Redesigning a minibinder against a Rhizobiaceae polyketide cyclase

The target was a polyketide cyclase from Rhizobiaceae, with the sequence: MTAKYQLQIVREFDVAAEKLFKVWTTPERYGEWFCPLPWKVTEARMDLRAGGSSMIVMEGPNGERFENPGIYLEVIPNKKLVFTDAYTSAWVPSEKPFMTGIIEFEDLGNGRSRYTATALHWSEEDMETHKQMGFEEGWGVVAGQMADIAKTF

The starting minibinder was: MSEEEYERLKEEAAELAREYFGDRYSYILSAILEYIESASPEELKLLIRVLRRGIPAIYIVFYVQMRER

The predicted pose of the binder on its target:
């Protein structure tokens, strides 16, 4: 049974699933694909286990700094990542949660893969807001950038 | 929508953006204010809803920066 308030993209890439997973789990490469220019990632830390913390820090041209903490809910090597912004570290609730992400990597053989990225929301209003903000286009662009990085492994 | 109503939406969006980001985040605030000047009424209503909801800033940054192409 799937959540009622989800948005999803599905893409197929000419790169192995394990390489796509590696992009998501290689913190030092995040600045190459994760956020739009001119923003950059200046810190990325990942404790890749259920309940493990994540931290991605984005910085803008004027030195403004956004910390983006979260936790992983599930980590299956080369197959699945589930993360949420609902906690700032294990068991510490965030103040303004927006979504839970589910990233799935499927091996199609012959160096090809299927990438499924799902965002779960707590309300229809948040889901609709995210959709109107261009979820499909935005997450699709980032997925393409991710795949380009994956091909370098 | 009347010219007066459109100008009120822009003013409201700008006020919310200044409140949300303040002076500490001058790059993104400037980008949002520039976006507001050319945004459609529907885009303004969405931005107002987003800023009132107060979703994490990363999503707002992504939305604004992807629209500036």
């Amino acid at each position: 049974m799937t959540a009622k308030y989800q948005l999803q993209i599905v893409r197929e890439f000419d790169v192995a699933a394990e390489k796509l997973f590696k992009v998501w789990t290689t913190p030092e490469r995040y600045g190459e694909w994760f956020c739009p220019l001119p923003w950059k990632v200046t810190e990325a830390r990942m404790d890749l286990r259920a309940g493990g913390s994540s931290m991605i820090v984005m910085e803008g041209p004027n030195g403004e700094r956004f910390e983006n903490p979260g936790i992983y809910l599930e980590v299956i090597p080369n197959k699945k990542l589930v993360f949420t912004d609902a906690y700032t570290s294990a068991w510490v609730p965030s103040e303004k949660p927006f979504m839970t992400g589910i990233i799935e990597f499927e091996d199609l053989g012959n160096g090809r893969s299927r990438y499924t990225a799902t965002a779960l929301h707590w309300s229809e209003e948040d889901m609709e807001t995210h959709k109107q903000m261009g979820f499909e286009e935005g997450w699709g662009v980032v997925a393409g950038q991710m795949a380009d990085i994956a091909k370098t492994f | 929508m009347s010219e007066e109503e459109y100008e009120r939406l822009k003013e409201e969006a700008a006020e919310l953006a200044r409140e949300y980001f303040g002076d500490r985040y001058s790059y993104i605030l400037s980008a949002i204010l520039e976006y507001i000047e050319s945004a459609s009424p529907e885009e303004l209503k969405l931005l107002i809803r987003v800023l009132r909801r107060g979703i994490p800033a990363i999503y707002i940054v992504f939305y604004v920066q992807m629209r500036e192409r």

All structures and outcomes here were computed, not measured, and each design was judged at its predicted interface.

The first design combined Y25N, S26Y, I28Y and P56W, and came out far behind the starting baseline in the prediction. Originally, binder Y25 lay against target E64 and F66, S26 hydrogen-bonded to target N62, I28 touched target W39, and P56 met target K96 and F98. No reliable pose emerged, so crowding by the three enlarged side chains is only a possible explanation.

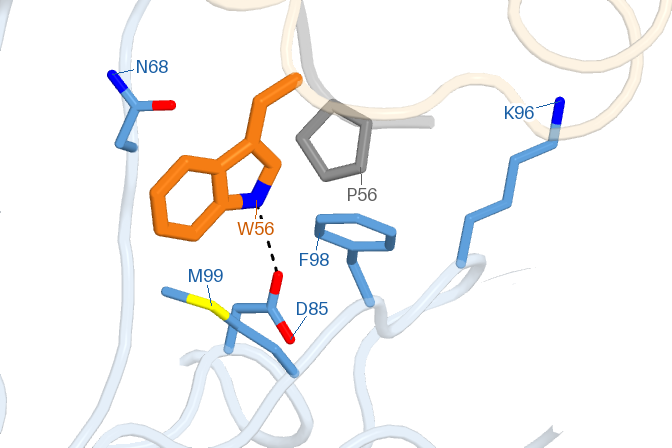
P56W near target K96, F98 and M99, with the old side chain gray, the new one orange and target residues blue. These views use one predicted model apiece and draw its polar contacts as dashes; some don't hold up in repeat predictions, and the text doesn't count them.

With Y25F, I28T, R49S and I58V, the prediction fell far behind the baseline. Binder R49 had hydrogen-bonded to target T129 and Q132, while I58 had rested on target F34, M58 and N68. All four substitutions shrank contacting side chains, which may have left too little contact, but the binder could not be placed with confidence.

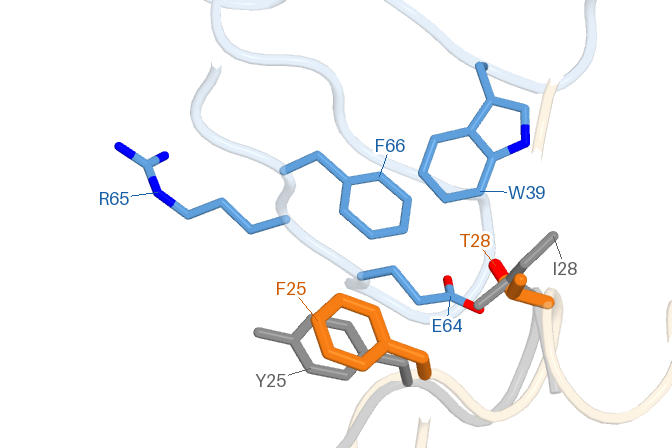
Y25F and I28T beside target W39, E64, R65 and F66.

Y27F, R49M, I58V and F62M together also finished far behind. Binder F27 kept the tyrosine's contacts with target P38, W39, P61, N62 and E64, and M62 added target C35 and M58 to its contact with P36. However, binder M49 could not reproduce arginine's hydrogen bonds, and the shorter V58 no longer reached target F34. Those losses may have outweighed the gains.

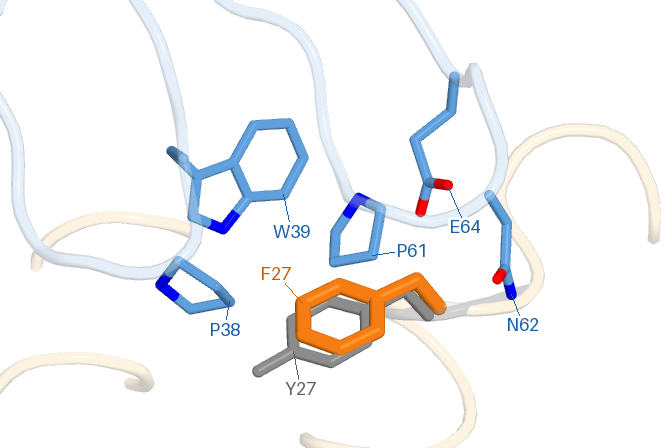
Y27F among target P38, W39, P61, N62 and E64.

The next design, R49N, A57R, I60K and R67N, came out behind. The binder adopted a different pose, in which none of these four residues touched the target steadily. Binder A57 had sat against target F66, so a charged arginine may have suited that aromatic surface poorly, though the loss of binder R49's hydrogen bonds could also have mattered.

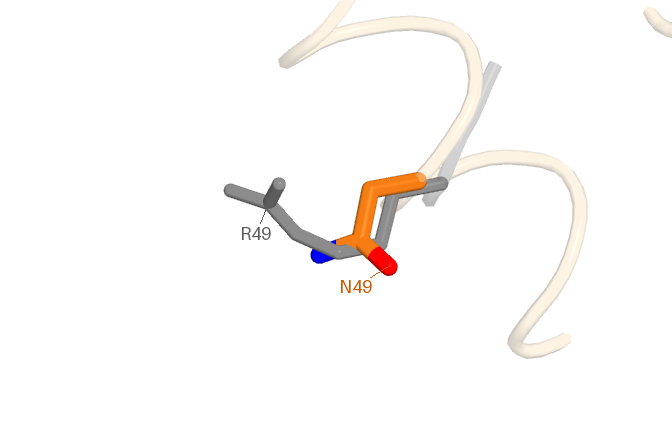
R49N, with the old binder laid onto the new pose and no target residue close enough to draw.

Substituting R53D, I58Y, V61E and M66L put the design far behind, without a trustworthy pose. Binder R53 had formed a salt bridge with target D126 and a hydrogen bond to the backbone of target P97; aspartate would face D126 with a like charge. Glutamate would also bring charge to where binder V61 had met the rings of target W39 and F66.

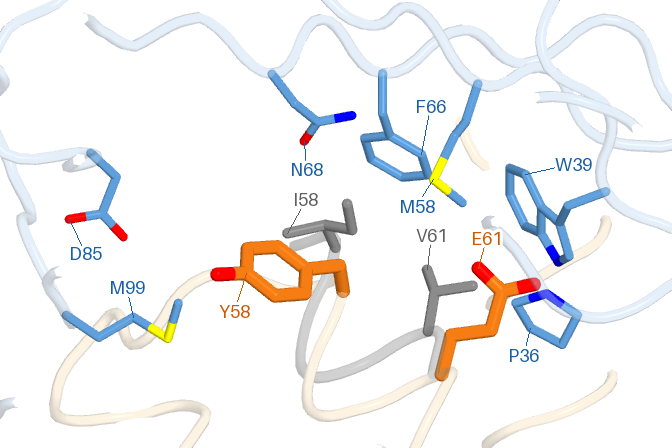
I58Y and V61E near target W39, M58, F66 and N68, with the variant laid onto the earlier pose.

A design carrying E15R, Y59H, Y63M and Q65E came out ahead in the prediction, and all four substitutions entered the baseline. In the binder's fourth helix, H59 stayed against target F98 and M99 but lost tyrosine's hydrogen bond to target D85. Binder M63 still met target M133, and E65 kept glutamine's contacts with target P36 and W39, including the hydrogen bond to W39. Binder R15 made no steady target contact.

Elsewhere, binder V61 exchanged target F66 for M58 and binder M66 reached target G138, while binder P56 left target K96 and binder R69 lost its salt bridge to target E137. The helix may have settled more comfortably, but the contacts did not clearly explain the gain.

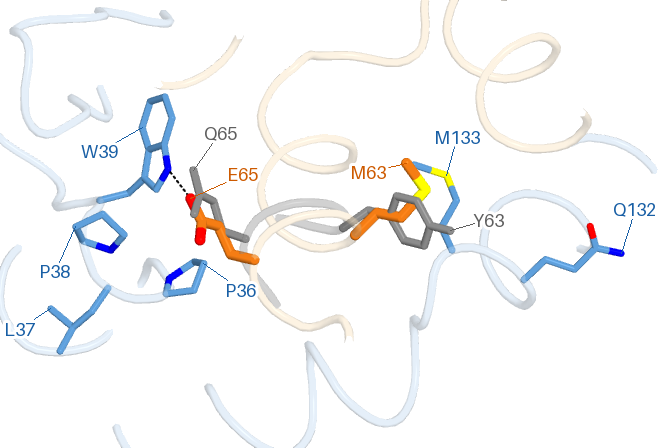
Q65E and Y63M with target P36, P38, W39 and M133.

Y27R, R53P, I55V and E65N left the prediction far behind this new baseline. No dependable pose was found. Arginine replaced the binder ring that had lain across target P38, W39 and P61, and proline at 53 could neither pair with target D126 nor easily fit a helix. Either change could have been costly.

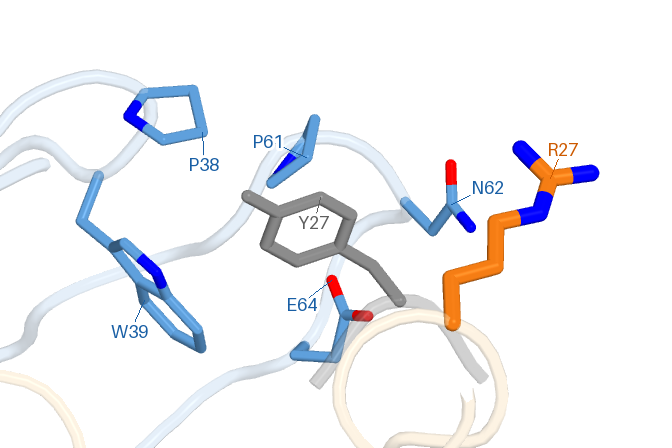
Y27R near target P38, W39 and P61, with the variant laid onto the earlier pose.

The combination of R24H, H59E, F62T and M63G landed far behind. Binder F62 had covered target C35, P36, G138 and V142, whereas T62 had no steady partner. In an altered pose, binder E59 made a backbone hydrogen bond to target W122, and G63 merely grazed target A3. Stripping nonpolar bulk from the fourth helix probably undermined its original placement.

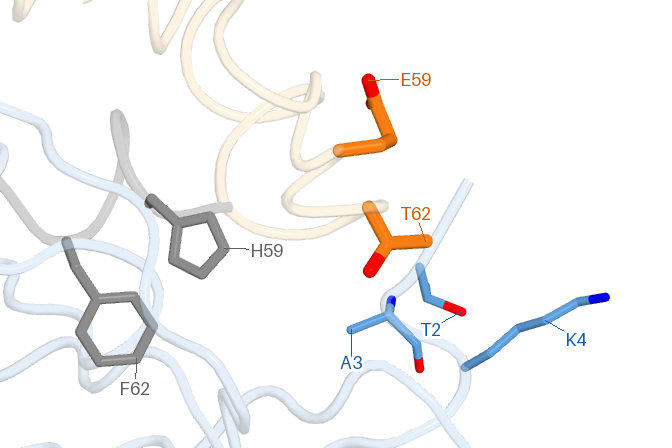
F62T and H59E near target T2, A3 and K4, with the old binder laid onto the new pose.

V61I, F62W, M63K and E65S came out behind as a set. Binder I61 added target P36 and F66 to its contacts, and W62 hydrogen-bonded to the backbone of target F34. But the short binder S65 lost target W39, K63 put a charged side chain against target M133, and binder I55, I58 and H59 each lost a partner. Local gains apparently did not repay these changes.

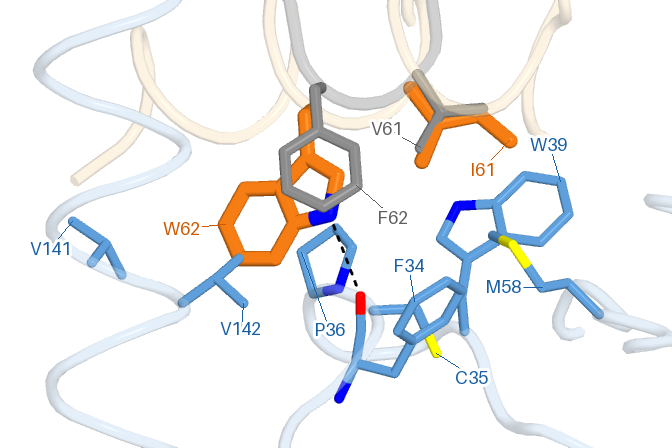
F62W and V61I among target F34, C35, P36, W39, M58 and V142.

For L46V, R49M, V50Y and V61A, the outcome was far behind the baseline, with the binder's placement uncertain. Binder L46 and V50, in the third helix, had both leaned on target M133. Shrinking one and enlarging the other may have spoiled that fit, while alanine at 61 offered less surface to target W39 and M58.

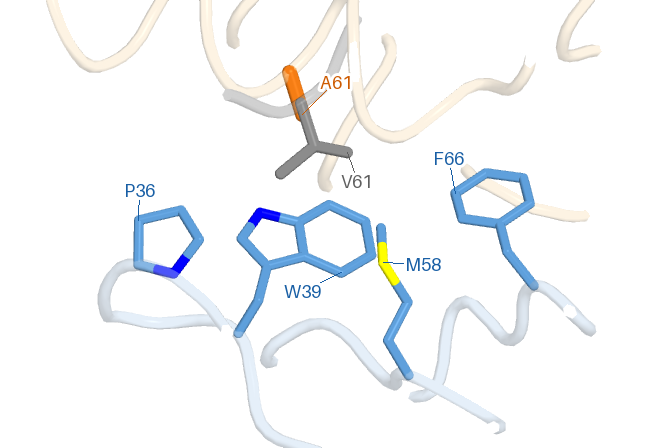
V61A near target P36, W39, M58 and F66, with the variant laid onto the earlier pose.

The design with F21V, R53H, E65K and M66I trailed far behind and yielded no convincing pose. Binder F21 had touched target F66, and binder M66 had spanned target P36, G138 and V141; the branched replacements have less reach. Histidine, short and mostly neutral, would also be a poor stand-in for arginine opposite target D126.

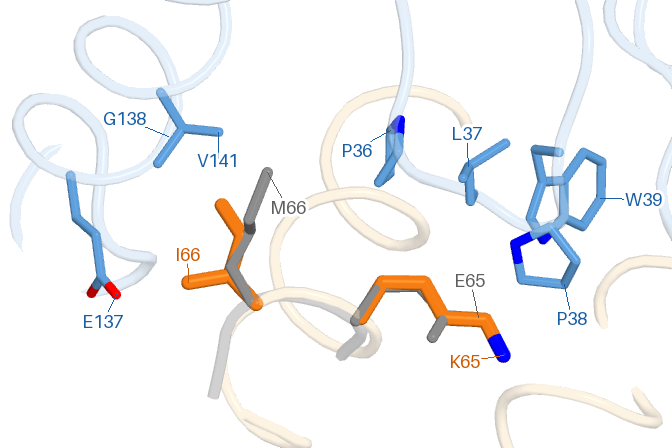
E65K and M66I beside target P36, W39, G138 and V141.

S26G, L46I, R53N and E65R likewise came out far behind. Asparagine at binder position 53 could not form the salt bridge to target D126, and arginine at 65, unlike glutamate or glutamine, could not accept a hydrogen bond from the ring of target W39. With the pose unresolved, these remained chemical inferences.

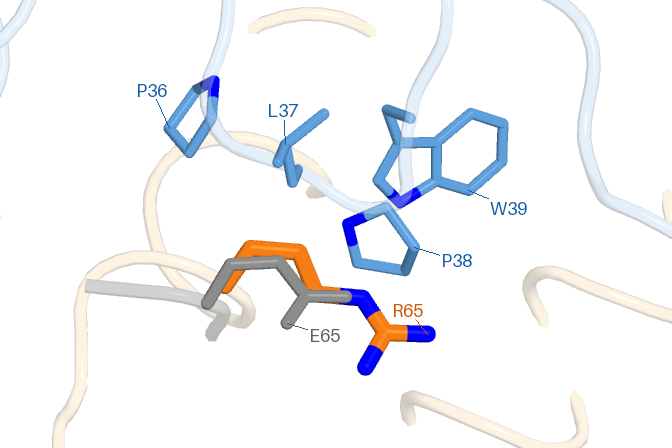
E65R beside target P36, L37, P38 and W39.

Introducing L46M, I55M, M63F and E65P sent the prediction far behind. Binder M46 kept target Q132 but lost T129 and M133, while F63 still met target M133. Binder P65 touched target P36 and W39 without the hydrogen bond, and proline may have distorted the helix. Binder Y27 also left target W39, and new contacts from binder R49 and R53 apparently did not compensate.

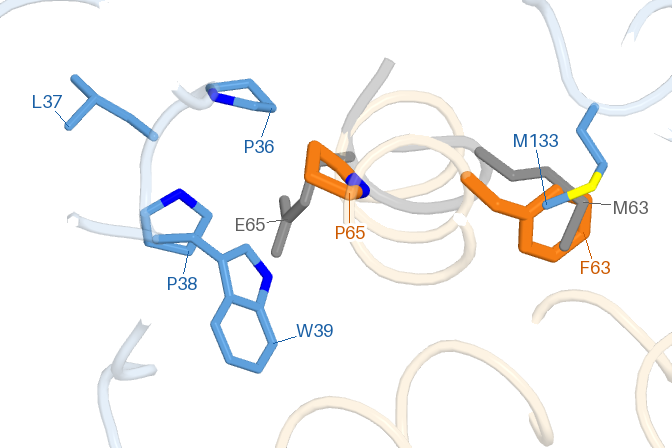
E65P and M63F with target P36, P38, W39 and M133.

R49T, A57T, F62E and M66T placed behind the baseline. Binder T57 still touched target F66, but T49 lost the hydrogen bond to target Q132. Binder E62 only brushed the patch that phenylalanine had covered, and T66 kept target P36 alone. The largely nonpolar surface around target P36, V141 and V142 probably suited these polar replacements poorly.

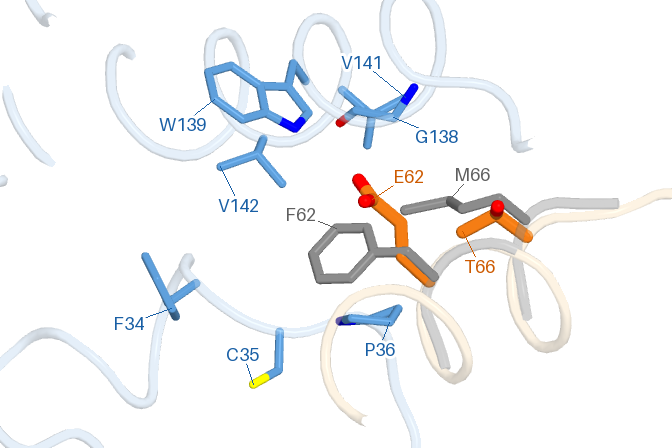
F62E and M66T near target P36, G138, V141 and V142.

The prediction for I55V, A57Q, I58V and F62N also came out behind. Binder Q57 and V58 retained their predecessors' partners, but V55 no longer reached target T129. Asparagine at binder position 62 made only glancing contact with target P36, again suggesting that this site benefited from a large nonpolar side chain.

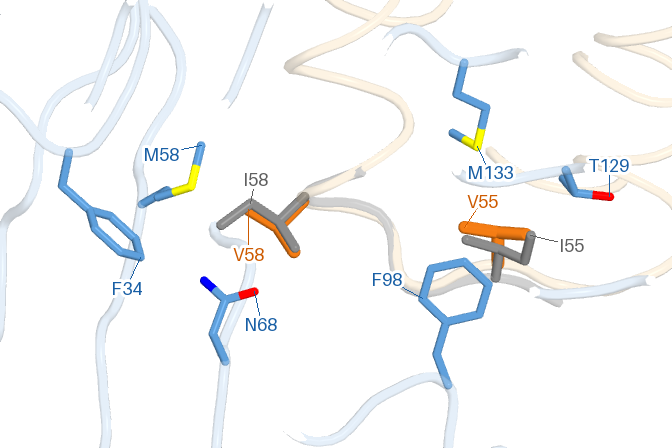
I55V and I58V among target F34, M58, N68, F98, T129 and M133.

Y25I, I28L, L46K and R49N ended far behind, with no credible pose. Binder Y25 had lain on target E64 and F66 and hydrogen-bonded to the backbone of target R65. Removing its ring may have hurt, as might placing lysine near target M133 or shortening the side chain that had reached target Q132.

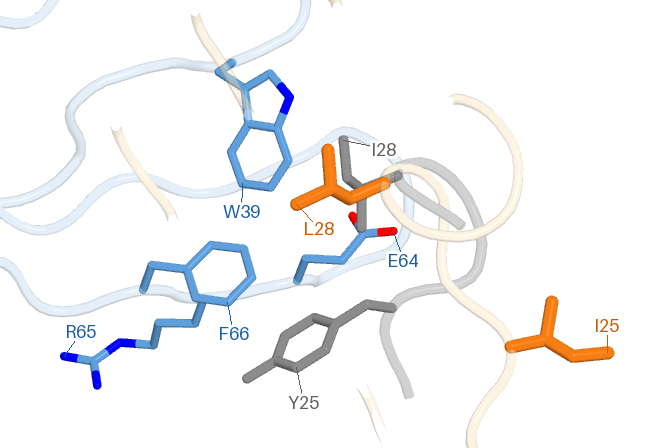
I28L and Y25I beside target W39, E64, R65 and F66.

With S26P, I28L, L51F and A57I, the design came out ahead and became the baseline. Binder P26 traded serine's hydrogen bond to target N62 for packing against target E64, and may have steadied the start of the second helix. Binder L28 kept its contact with target W39 and its backbone hydrogen bond to target E64. Binder I57 offered target F66 more nonpolar surface than alanine had, while F51 had no steady target contact.

Nearby, binder I58 gained target F66 as binder F21 lost it. No substitution could be credited alone, and I28L had also appeared in the preceding design, showing how much an outcome could depend on the accompanying changes.

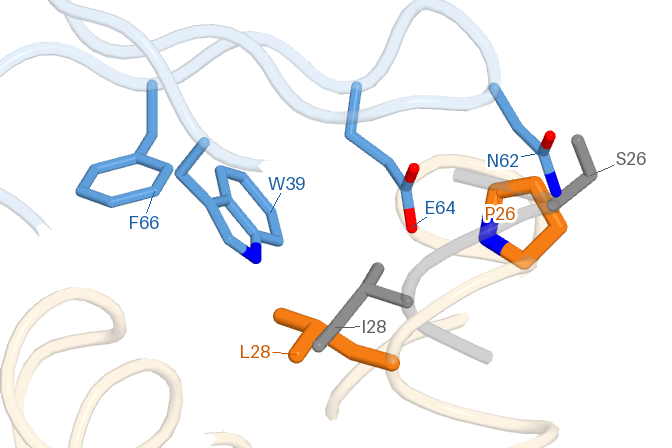
I28L and S26P with target W39, N62, E64 and F66.

L28F, V50A, F62L and R69E came out far behind that baseline. Binder F28 added contacts with target G60 and E64, but its neighbor Y27 lost target W39, possibly displaced by the larger ring. Binder L62 kept only target P36, E69 lost arginine's contact with target V141, and binder I58 left target F34 and F66.

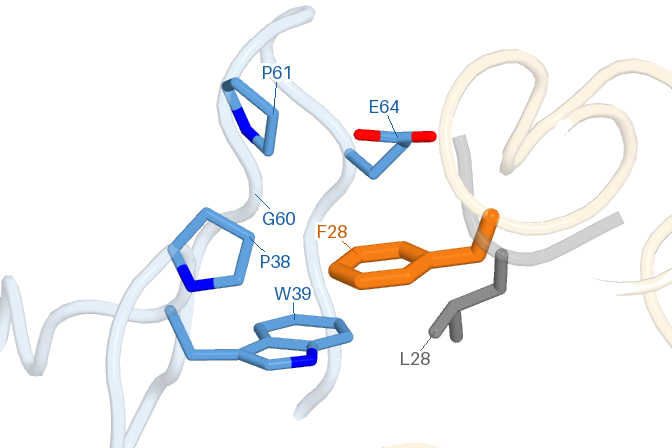
L28F among target P38, W39, G60, P61 and E64.

The best design overall carried E15R, S26P, I28L, L51F, A57I, Y59H, Y63M and Q65E. It came out far ahead of the starting minibinder in the prediction, with a confidently modelled interface.

Its sequence was: MSEEEYERLKEEAARLAREYFGDRYPYLLSAILEYIESASPEELKLLIRVFRRGIPIIHIVFMVEMRER

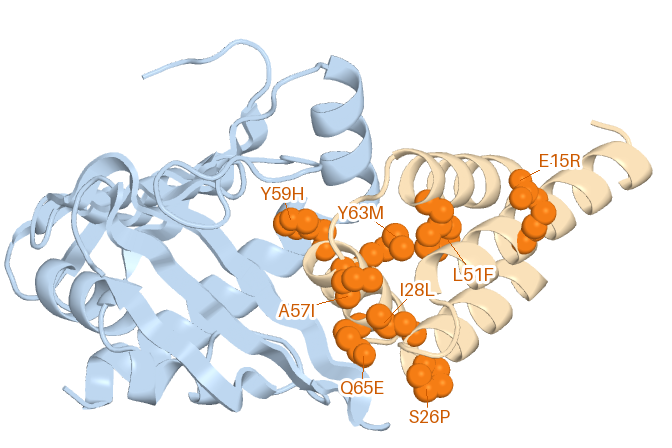
The final complex, with the target pale blue, the binder pale orange and the substituted side chains as orange spheres.

The predictions favored a largely nonpolar interface held by a few polar contacts. Binder Y25, P26, Y27 and L28 lined the region around target W39 and E64, with aromatic rings at 25 and 27 and backbone hydrogen bonds from 27 and 28 to target E64. Aliphatic binder residues I57, I58 and V61 gathered on target F66, while F62 and M66 covered the patch around target P36 and G138. Binder L46, V50, I55 and M63 surrounded target M133, and P56 and H59 met target F98. The favored polar partners were arginine at 53 for target D126, arginine at 49 for target Q132, and a hydrogen-bond acceptor such as glutamate at 65 for target W39.

Designs that replaced binder R49, R53, I58 or F62 consistently came out behind, although substitutions were always tested in groups. With that caveat, the predictions argued against shortening those side chains, putting charge against the nonpolar patches, or introducing proline late in the third or fourth helix.